The binder covers a surface of the head-tail adaptor protein made mostly of β-strands, where charged side chains lie among aromatic and aliphatic ones, with a few loop residues alongside.

Target sequence: MNLKPGDMNCRIAISYVQSGRGPLGEPLPEKQVESGKAWAKRELVSGRKVRTLDQQQVVETCLFTVYPGVLVDIDWKITTKNLVYTVRNIDRKTDRIIITGEADGRHDRAGD

The binder is an antibody Fv with the starting sequence: VH: EVQLVESGGGLVQPGGSLKLSCAASGFTFSDHFMNWVRQAPGKGLEWVARIDDDLVNYDTYYADSVKDRFTISRDDSKNTAYLQMNNLKTEDTAVYYCARRNDPYGDGLDYWGQGTLVTVSS VL: QTVVTQEPSLTVSPGGTVTLTCGSSTGAVTELNQPNWVQQKPGQAPRGLIGSTSIRASGTPARFSGSLLGGKAALTLSGVQPEDEAEYYCLLRFGNDEVFGGGTKLTVL

Structure prediction before any mutation:
Amino acid sequence: MNLKPGDMNCRIAISYVQSGRGPLGEPLPEKQVESGKAWAKRELVSGRKVRTLDQQQVVETCLFTVYPGVLVDIDWKITTKNLVYTVRNIDRKTDRIIITGEADGRHDRAGD
Amino acid sequence: EVQLVESGGGLVQPGGSLKLSCAASGFTFSDHFMNWVRQAPGKGLEWVARIDDDLVNYDTYYADSVKDRFTISRDDSKNTAYLQMNNLKTEDTAVYYCARRNDPYGDGLDYWGQGTLVTVSS
Amino acid sequence: QTVVTQEPSLTVSPGGTVTLTCGSSTGAVTELNQPNWVQQKPGQAPRGLIGSTSIRASGTPARFSGSLLGGKAALTLSGVQPEDEAEYYCLLRFGNDEVFGGGTKLTVL
């Protein structure tokens, strides 16, 4: 299965949360650090209803395929125009990285 | 062909203001983060500021040396980035370059303009 | 204050191999620092050579390679040509901030 540049039509930003400490050793508010951006092939795996506590939410699971060399790790965030996904799995192949991202209904849209 | 063209440099007195422009062509400007980097005469490169794209709400970041005095902005409809420089100091004298952040092949500054000279002196 | 350190100058013979290094005052350089390398020839604007540690920019000759080596970013030139005489800057990210090294002047003799 060849990866073609034309299939890479979803723009993503990849970020992680950085924790820090103040001059007195106090925990600072976490801040989002953008590690990079890439064009990805986005494939919807499932948009399934998930019951949490007292509500139904739609959980969207997508695969994001990017070229090798893109920095990404588990629990990092992938921001698209529509949703922000949490990285749940990463399959690193010779010619591509396949990222499983999960979004839930509690998260705002990208850039909110 | 990718091109970046800086303009707006010149001679200004300390405490003055200038606005630099970086006109871009040959690529999809709205898909790239844009940067300003400066080089004082006979010195090395110093990162000044970055502006992100619409995907991440045009977030801006600055070197400590220019924070609160400089403002980076962009107009994607004009393929142009800007650097508003206020309260200029003699140490701000430099050639100012704009540079494109490379995607999707890595997060480097691959293409640079030719620079515009800013001189801050009495 | 974060300091990024490069050799001030290096000399190499045409056809030789040289490695430039880029270290950080905060500790070992990792992929999260996203090292990139910029070339500037005298009287010219800079151009990007390498991003994300090892990814060649368009038009970067194959004799340039990037890596992490001994807790530093490294730029290796194999088969150096006279036109490689230039100043080479390393740029590292620290969260949302970016810091250039002081530059390495490469002389080809």
């Amino acid at each position: 299965m060849n990866l073609k540049p034309g299939d890479m039509n979803c723009r993503i930003a990849i970020s992680y949360v950085q924790s820090g400490r103040g001059p007195l050793g106090e925990p600072l508010p976490e801040k989002q650090v953008e590690s990079g951006k890439a064009w990805a092939k986005r494939e919807l795996v499932s948009g399934r209803k998930v019951r949490t506590l007292d509500q139904q939410q739609v959980v969207e699971t997508c695969l994001f395929t990017v070229y090798p060399g893109v920095l990404v790790d588990i629990d990092w965030k992938i921001t698209t125009k529509n949703l922000v996904y949490t990285v749940r799995n990463i399959d690193r192949k010779t010619d591509r990285i396949i990222i499983t991202g999960e979004a839930d209904g509690r998260h705002d849209r990208a850039g909110d | 062909e990718v091109q970046l063209v800086e303009s707006g440099g010149g001679l200004v007195q300390p405490g003055g203001s200038l606005k630099l422009s970086c006109a871009a062509s040959g690529f999809t400007f709205s898909d790239h983060f844009m940067n300003w980097v400066r080089q004082a005469p006979g010195k090395g490169l110093e990162w000044v500021a970055r502006i992100d794209d619409d995907l991440v709400n045009y977030d801006t970041y600055y070197a400590d040396s220019v924070k609160d005095r400089f403002t980076i902005s962009r107009d994607d409809s004009k393929n142009t980035a800007y650097l508003q420089m206020n309260n200029l100091k003699t140490e701000d004298t430099a050639v100012y370059y704009c540079a494109r952040r490379n995607d999707p092949y890595g997060d480097g500054l691959d293409y640079w303009g030719q620079g515009t000279l800013v001189t801050v002196s009495s | 204050q974060t300091v990024v350190t490069q050799e001030p100058s290096l000399t190499v013979s045409p056809g030789g191999t040289v490695t430039l290094t880029c270290g950080s005052s905060t500790g070992a350089v990792t992929e999260l620092n996203q090292p990139n390398w910029v070339q500037q020839k005298p009287g010219q604007a800079p151009r990007g050579l390498i991003g994300s540690t090892s990814i060649r920019a368009s038009g970067t000759p194959a004799r340039f390679s990037g890596s992490l080596l001994g807790g530093k970013a490294a730029l290796t030139l194999s088969g150096v040509q006279p036109e490689d005489e230039a100043e080479y800057y390393c740029l590292l990210r620290f969260g949302n901030d970016e810091v250039f090294g002081g530059g390495t002047k490469l002389t080809v003799l």

Binder residues are marked HC (heavy chain) or LC (light chain) and numbered sequentially along each chain, not by an antibody scheme. Unmarked residues belong to the target. All structures and outcomes here are computed, and none is measured experimentally.

At the start, the HC loops face R11, E34, K37 and their neighbors, while the LC loops meet Y16, V33 to S35, L71 and W76. Each candidate is made from, and compared with, the best design so far.

## Candidate 1: HC D53Q

HC D53Q is expected to reduce affinity. The CDR-H2 aspartate forms salt bridges with R11 and K37, which a neutral glutamine cannot do. The variant cannot be placed reliably on the target, so the lost charge is only a likely cause.

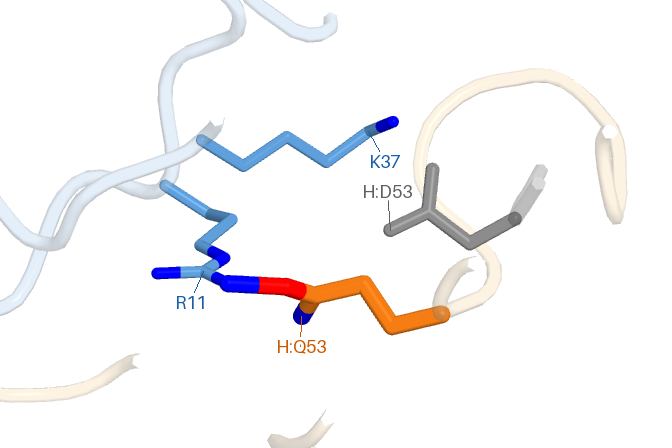
HC D53Q beside R11 and K37, with the old side chain gray, the new one orange and target residues blue. Dashes in these pictures mark polar contacts in a single prediction; the text goes by what most predictions agree on, which may be fewer bonds.

## Candidate 2: LC R93K

LC R93K gives a large predicted gain and is carried forward. Either residue at this CDR-L3 position hydrogen-bonds to the E34 backbone, but nearby LC N96 now gains hydrogen bonds to the backbone of Q32 and E34. The smaller lysine may let the loop settle against the strand in this design.

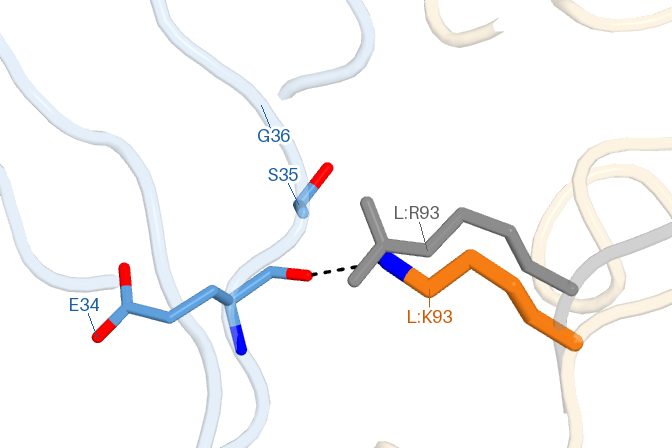
LC R93K with E34, S35 and G36.

## Candidate 3: HC L55I

With HC L55I, predicted affinity falls. The CDR-H2 leucine lies against R11, I12, A13, T80 and K81, whereas isoleucine reaches only R11 and T79. Both are hydrophobic and equal in size, so branching nearer the backbone probably fits this patch less well.

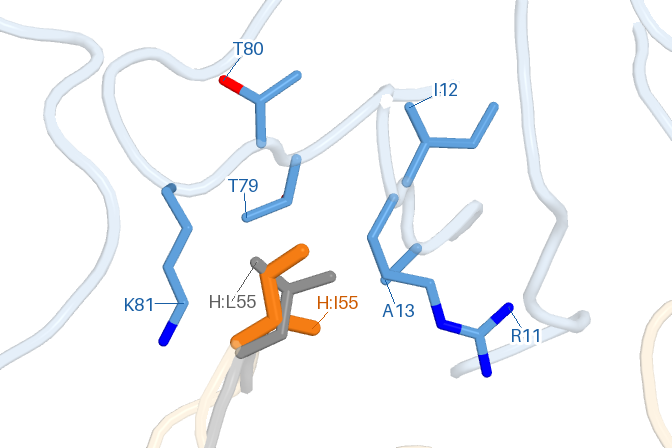
HC L55I with R11 to A13 and T79 to K81.

## Candidate 4: HC V56P

The HC V56P variant is predicted to bind much more weakly. The valine, in CDR-H2, rests against E34, while the proline variant yields no dependable bound structure. Proline restricts the backbone and lacks an amide hydrogen, so it may distort the loop that carries HC D53 and HC L55.

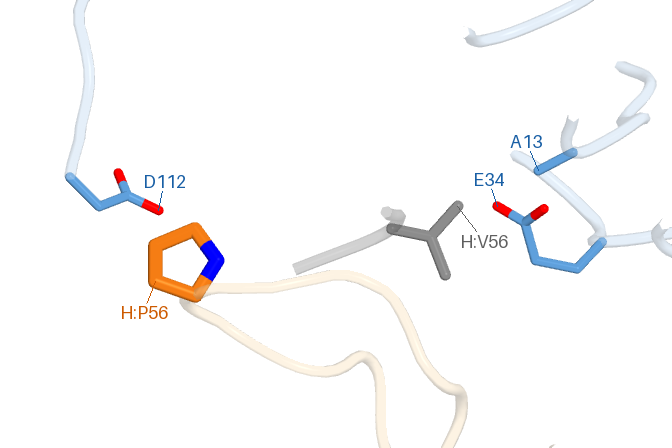
HC V56P laid onto the earlier design's pose, near A13, E34 and D112.

## Candidate 5: HC D107Y

HC D107Y is expected to enhance affinity and is kept. The CDR-H3 aspartate only grazes S35, and the tyrosine merely brushes G69, V70 and L71. Elsewhere, HC R101 and LC K93 gain salt bridges with E34. Removing a negative charge may ease the approach to that glutamate, since the ring's own contacts explain little here.

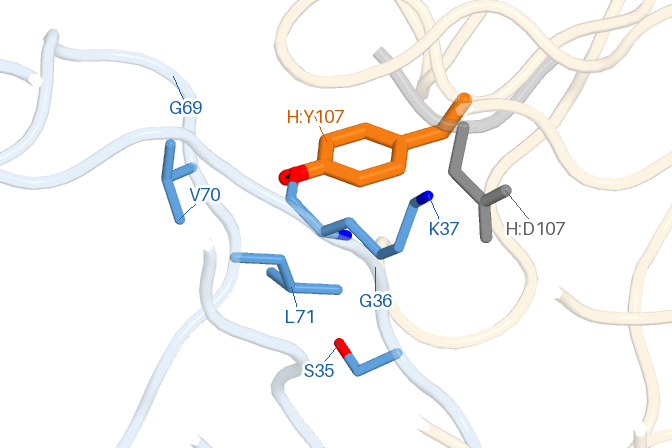
HC D107Y with S35 to K37 and G69 to L71.

## Candidate 6: LC N96R

LC N96R brings a large predicted loss. The CDR-L3 asparagine hydrogen-bonds to the backbone of Q32 and E34 and sits against V33. Arginine keeps only the bond to Q32, and HC R101 loses its salt bridge with E34, although HC Y107 gains contact with S35. A short amide seems better matched to this stretch of backbone than a long, charged side chain.

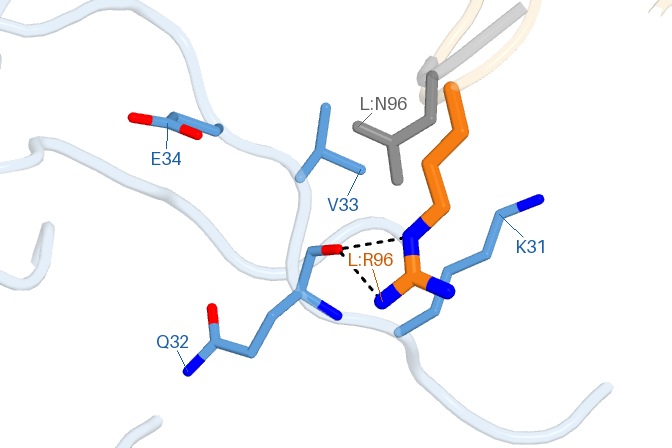
LC N96R with K31, Q32, V33 and E34.

## Candidate 7: LC L32F

Predicted affinity falls with LC L32F. The CDR-L1 leucine contacts Y16 and W76, but phenylalanine retains only W76. HC L55 also loses contact with K81, and HC R101 its salt bridge with E34, suggesting that the bulkier ring disturbs the fit beyond its own site.

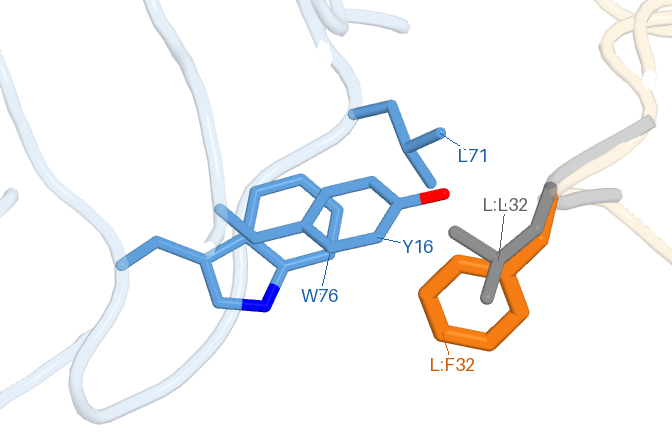
LC L32F with Y16, L71 and W76.

## Candidate 8: HC F33M

With HC F33M, predicted affinity rises, making this the best design so far. The CDR-H1 phenylalanine lies against E34 and K37, whereas methionine scarcely reaches E34. K37 gains a salt bridge with HC D52 and contact with HC L55, perhaps because removing the ring makes room. This apparently outweighs the costs: HC D52 nears the like-charged E34, HC R101 and LC K93 lose their salt bridges with E34, and the HC D31 backbone loses its hydrogen bond to K37.

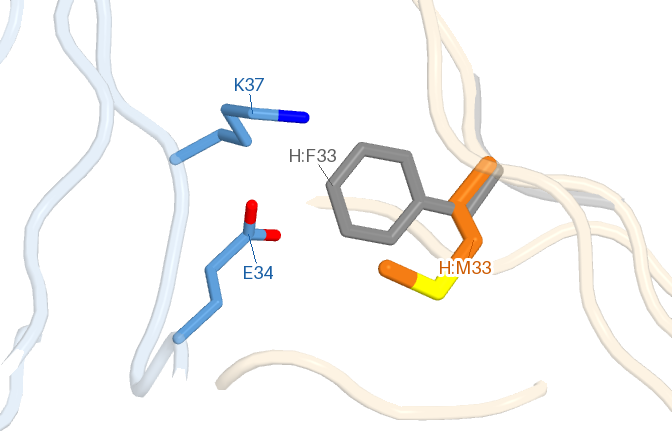
HC F33M with E34 and K37.

## Candidate 9: HC Y107K

HC Y107K is expected to reduce affinity. In the best design so far, the tyrosine now hydrogen-bonds to E34 and lies along E34, S35 and G36. Lysine finds no lasting contact, and HC D103 loses a salt bridge with R11 as HC D31 gains one. The tyrosine therefore seems to offer more than the absence of a negative charge.

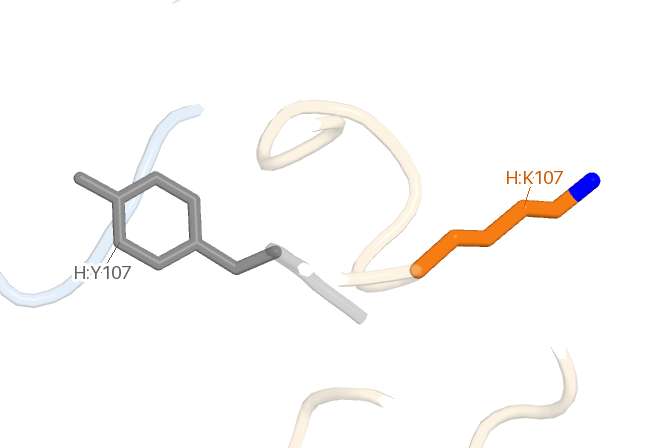
HC Y107K, with the old binder laid onto the new pose and no target residue close enough to be drawn.

## Candidate 10: HC D103R

HC D103R results in a predicted loss. The CDR-H3 aspartate forms a salt bridge with R11 and contacts K37. Arginine adds hydrogen bonds to the backbone of I12 and A38 and reaches W39, but it puts a positive charge beside R11 and K37. Repulsion probably costs more than the new contacts return, even though HC D31 and HC D54 now pair with R11.

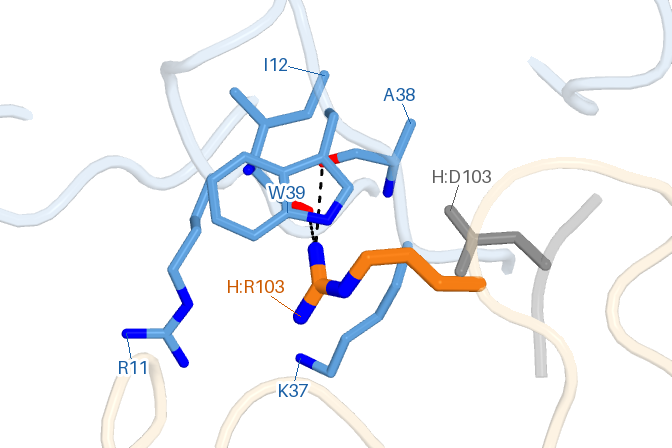
HC D103R with R11, I12 and K37 to W39.

## Candidate 11: HC D31Q

HC D31Q leaves predicted affinity essentially unchanged and is not kept. This CDR-H1 residue hydrogen-bonds to R11 through its own backbone, and the bond survives the mutation. New contacts between the glutamine and R11 and W39 may offset the loss of the salt bridge from HC D103 to R11.

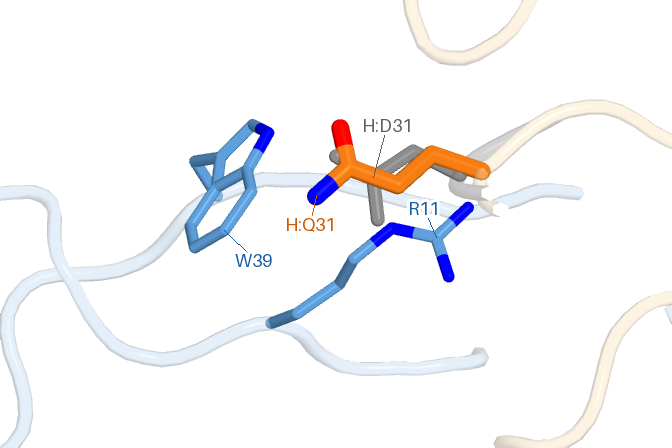
HC D31Q with R11 and W39.

## Candidate 12: HC D103E

The HC D103E variant is predicted to bind about as tightly, so aspartate stays. The longer glutamate forms salt bridges with K37 as well as R11, but it also approaches the negative E34. These effects plausibly cancel. Taken with HC D103R, the result suggests that charge matters more than length here.

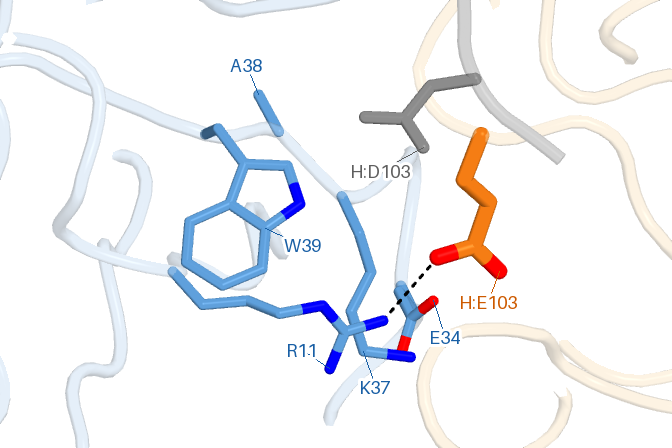
HC D103E with R11, E34 and K37 to W39.

## Candidate 13: HC L55Q

Predicted affinity falls sharply with HC L55Q. Leucine spans R11 to A13, K37, T80 and K81, while glutamine meets only R11 and W39. The binder shifts, and despite new contacts elsewhere, HC Y107 loses its hold on E34 and S35. Given the isoleucine result, this site appears to need both leucine's nonpolar character and its shape.

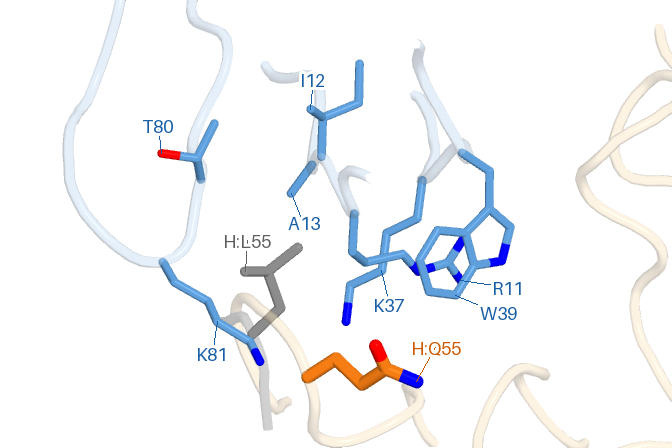
HC L55Q with R11 to A13, K37, W39, T80 and K81.

## Candidate 14: HC V56Y

HC V56Y gives a predicted loss. Valine now only skims A13, E34 and K37. Tyrosine presses against these and I14, and hydrogen-bonds to the backbone of I14, S35 and G36. However, HC D52 loses its salt bridge with K37, and HC Y107 its packing against E34 and S35. The large ring may gain its contacts by displacing more useful ones.

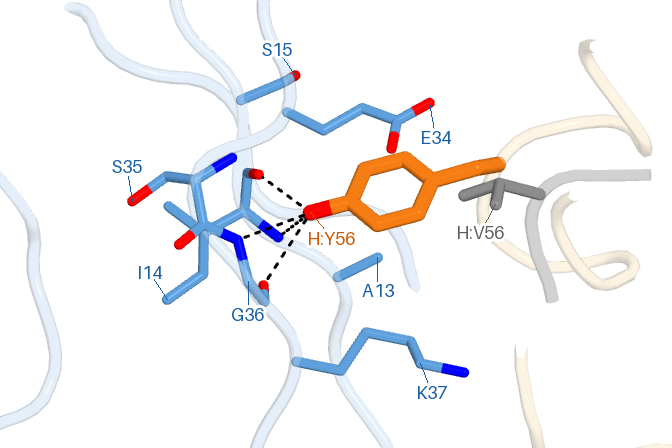
HC V56Y with A13 to S15 and E34 to K37.

## Candidate 15: LC K93R

The reversion LC K93R makes no clear difference to predicted affinity, and lysine is retained. Both residues hydrogen-bond to the E34 backbone. The contrast with candidate 2 suggests that lysine's advantage depends on the rest of the design, which now includes HC Y107 and HC M33. The contacts do not show why.

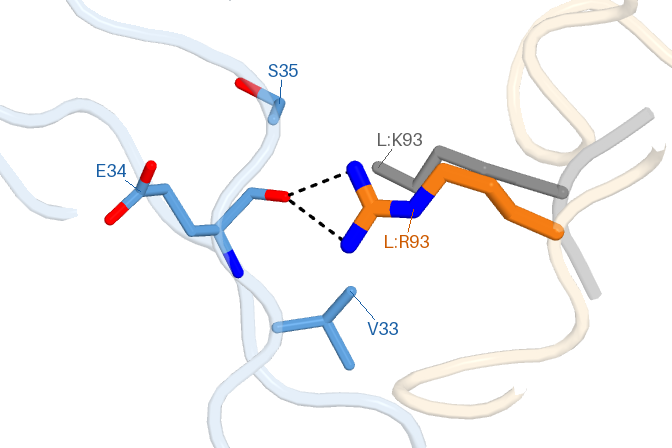
LC K93R with V33, E34 and S35.

## Candidate 16: HC G106S

Predicted affinity holds steady with HC G106S, which is not adopted. The CDR-H3 glycine makes only glancing contact with G69, and serine has no consistent partner, although HC D31 gains contact with R11. The position seems too peripheral for this small change to matter.

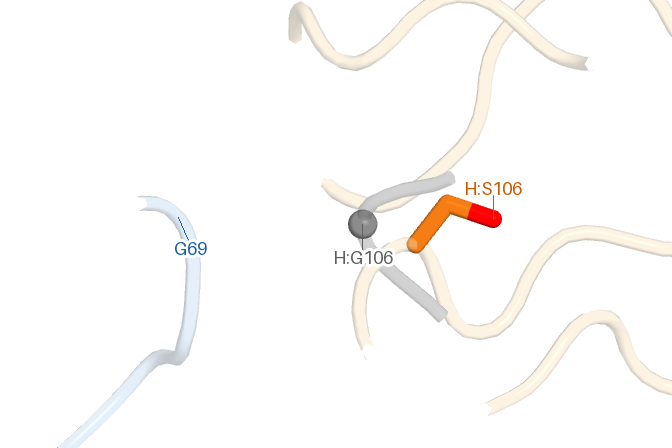
HC G106S with G69.

## The resulting design and the target's preferences

The best design overall is candidate 8, which combines HC F33M/D107Y with LC R93K. It is predicted to bind much more tightly than the start, and its interface is modelled with confidence.

Its sequence is: VH: EVQLVESGGGLVQPGGSLKLSCAASGFTFSDHMMNWVRQAPGKGLEWVARIDDDLVNYDTYYADSVKDRFTISRDDSKNTAYLQMNNLKTEDTAVYYCARRNDPYGYGLDYWGQGTLVTVSS VL: QTVVTQEPSLTVSPGGTVTLTCGSSTGAVTELNQPNWVQQKPGQAPRGLIGSTSIRASGTPARFSGSLLGGKAALTLSGVQPEDEAEYYCLLKFGNDEVFGGGTKLTVL

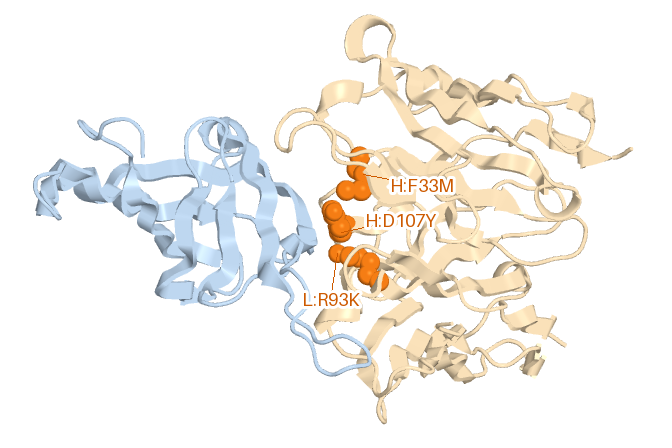
The whole final complex, with the target pale blue, the binder pale orange and the side chains that differ from the start as orange spheres.

The predictions favor acidic side chains facing R11 and K37: aspartate at HC 53, supported by HC D52, and either acid at HC 103. They favor leucine at HC 55, against R11 to A13, T80 and K81, and at LC 32, against Y16 and W76. Along the strand from Q32 to G36, they prefer tyrosine at HC 107 and asparagine at LC 96, with further hydrogen bonds to the target backbone from LC Q34 and LC K93, where arginine serves about as well in the final design. Methionine is preferred to phenylalanine at HC 33, while HC 31 and HC 106 tolerate the mutations tried.

They disfavor neutralizing HC 53, placing positive charge at HC 103, HC 107 or LC 96, and using a polar or β-branched residue at HC 55. Proline at HC 56 and aromatic rings at HC 56 or LC 32 also bring predicted losses. On this surface, added contacts are not enough when they come with charge repulsion or crowd their neighbors.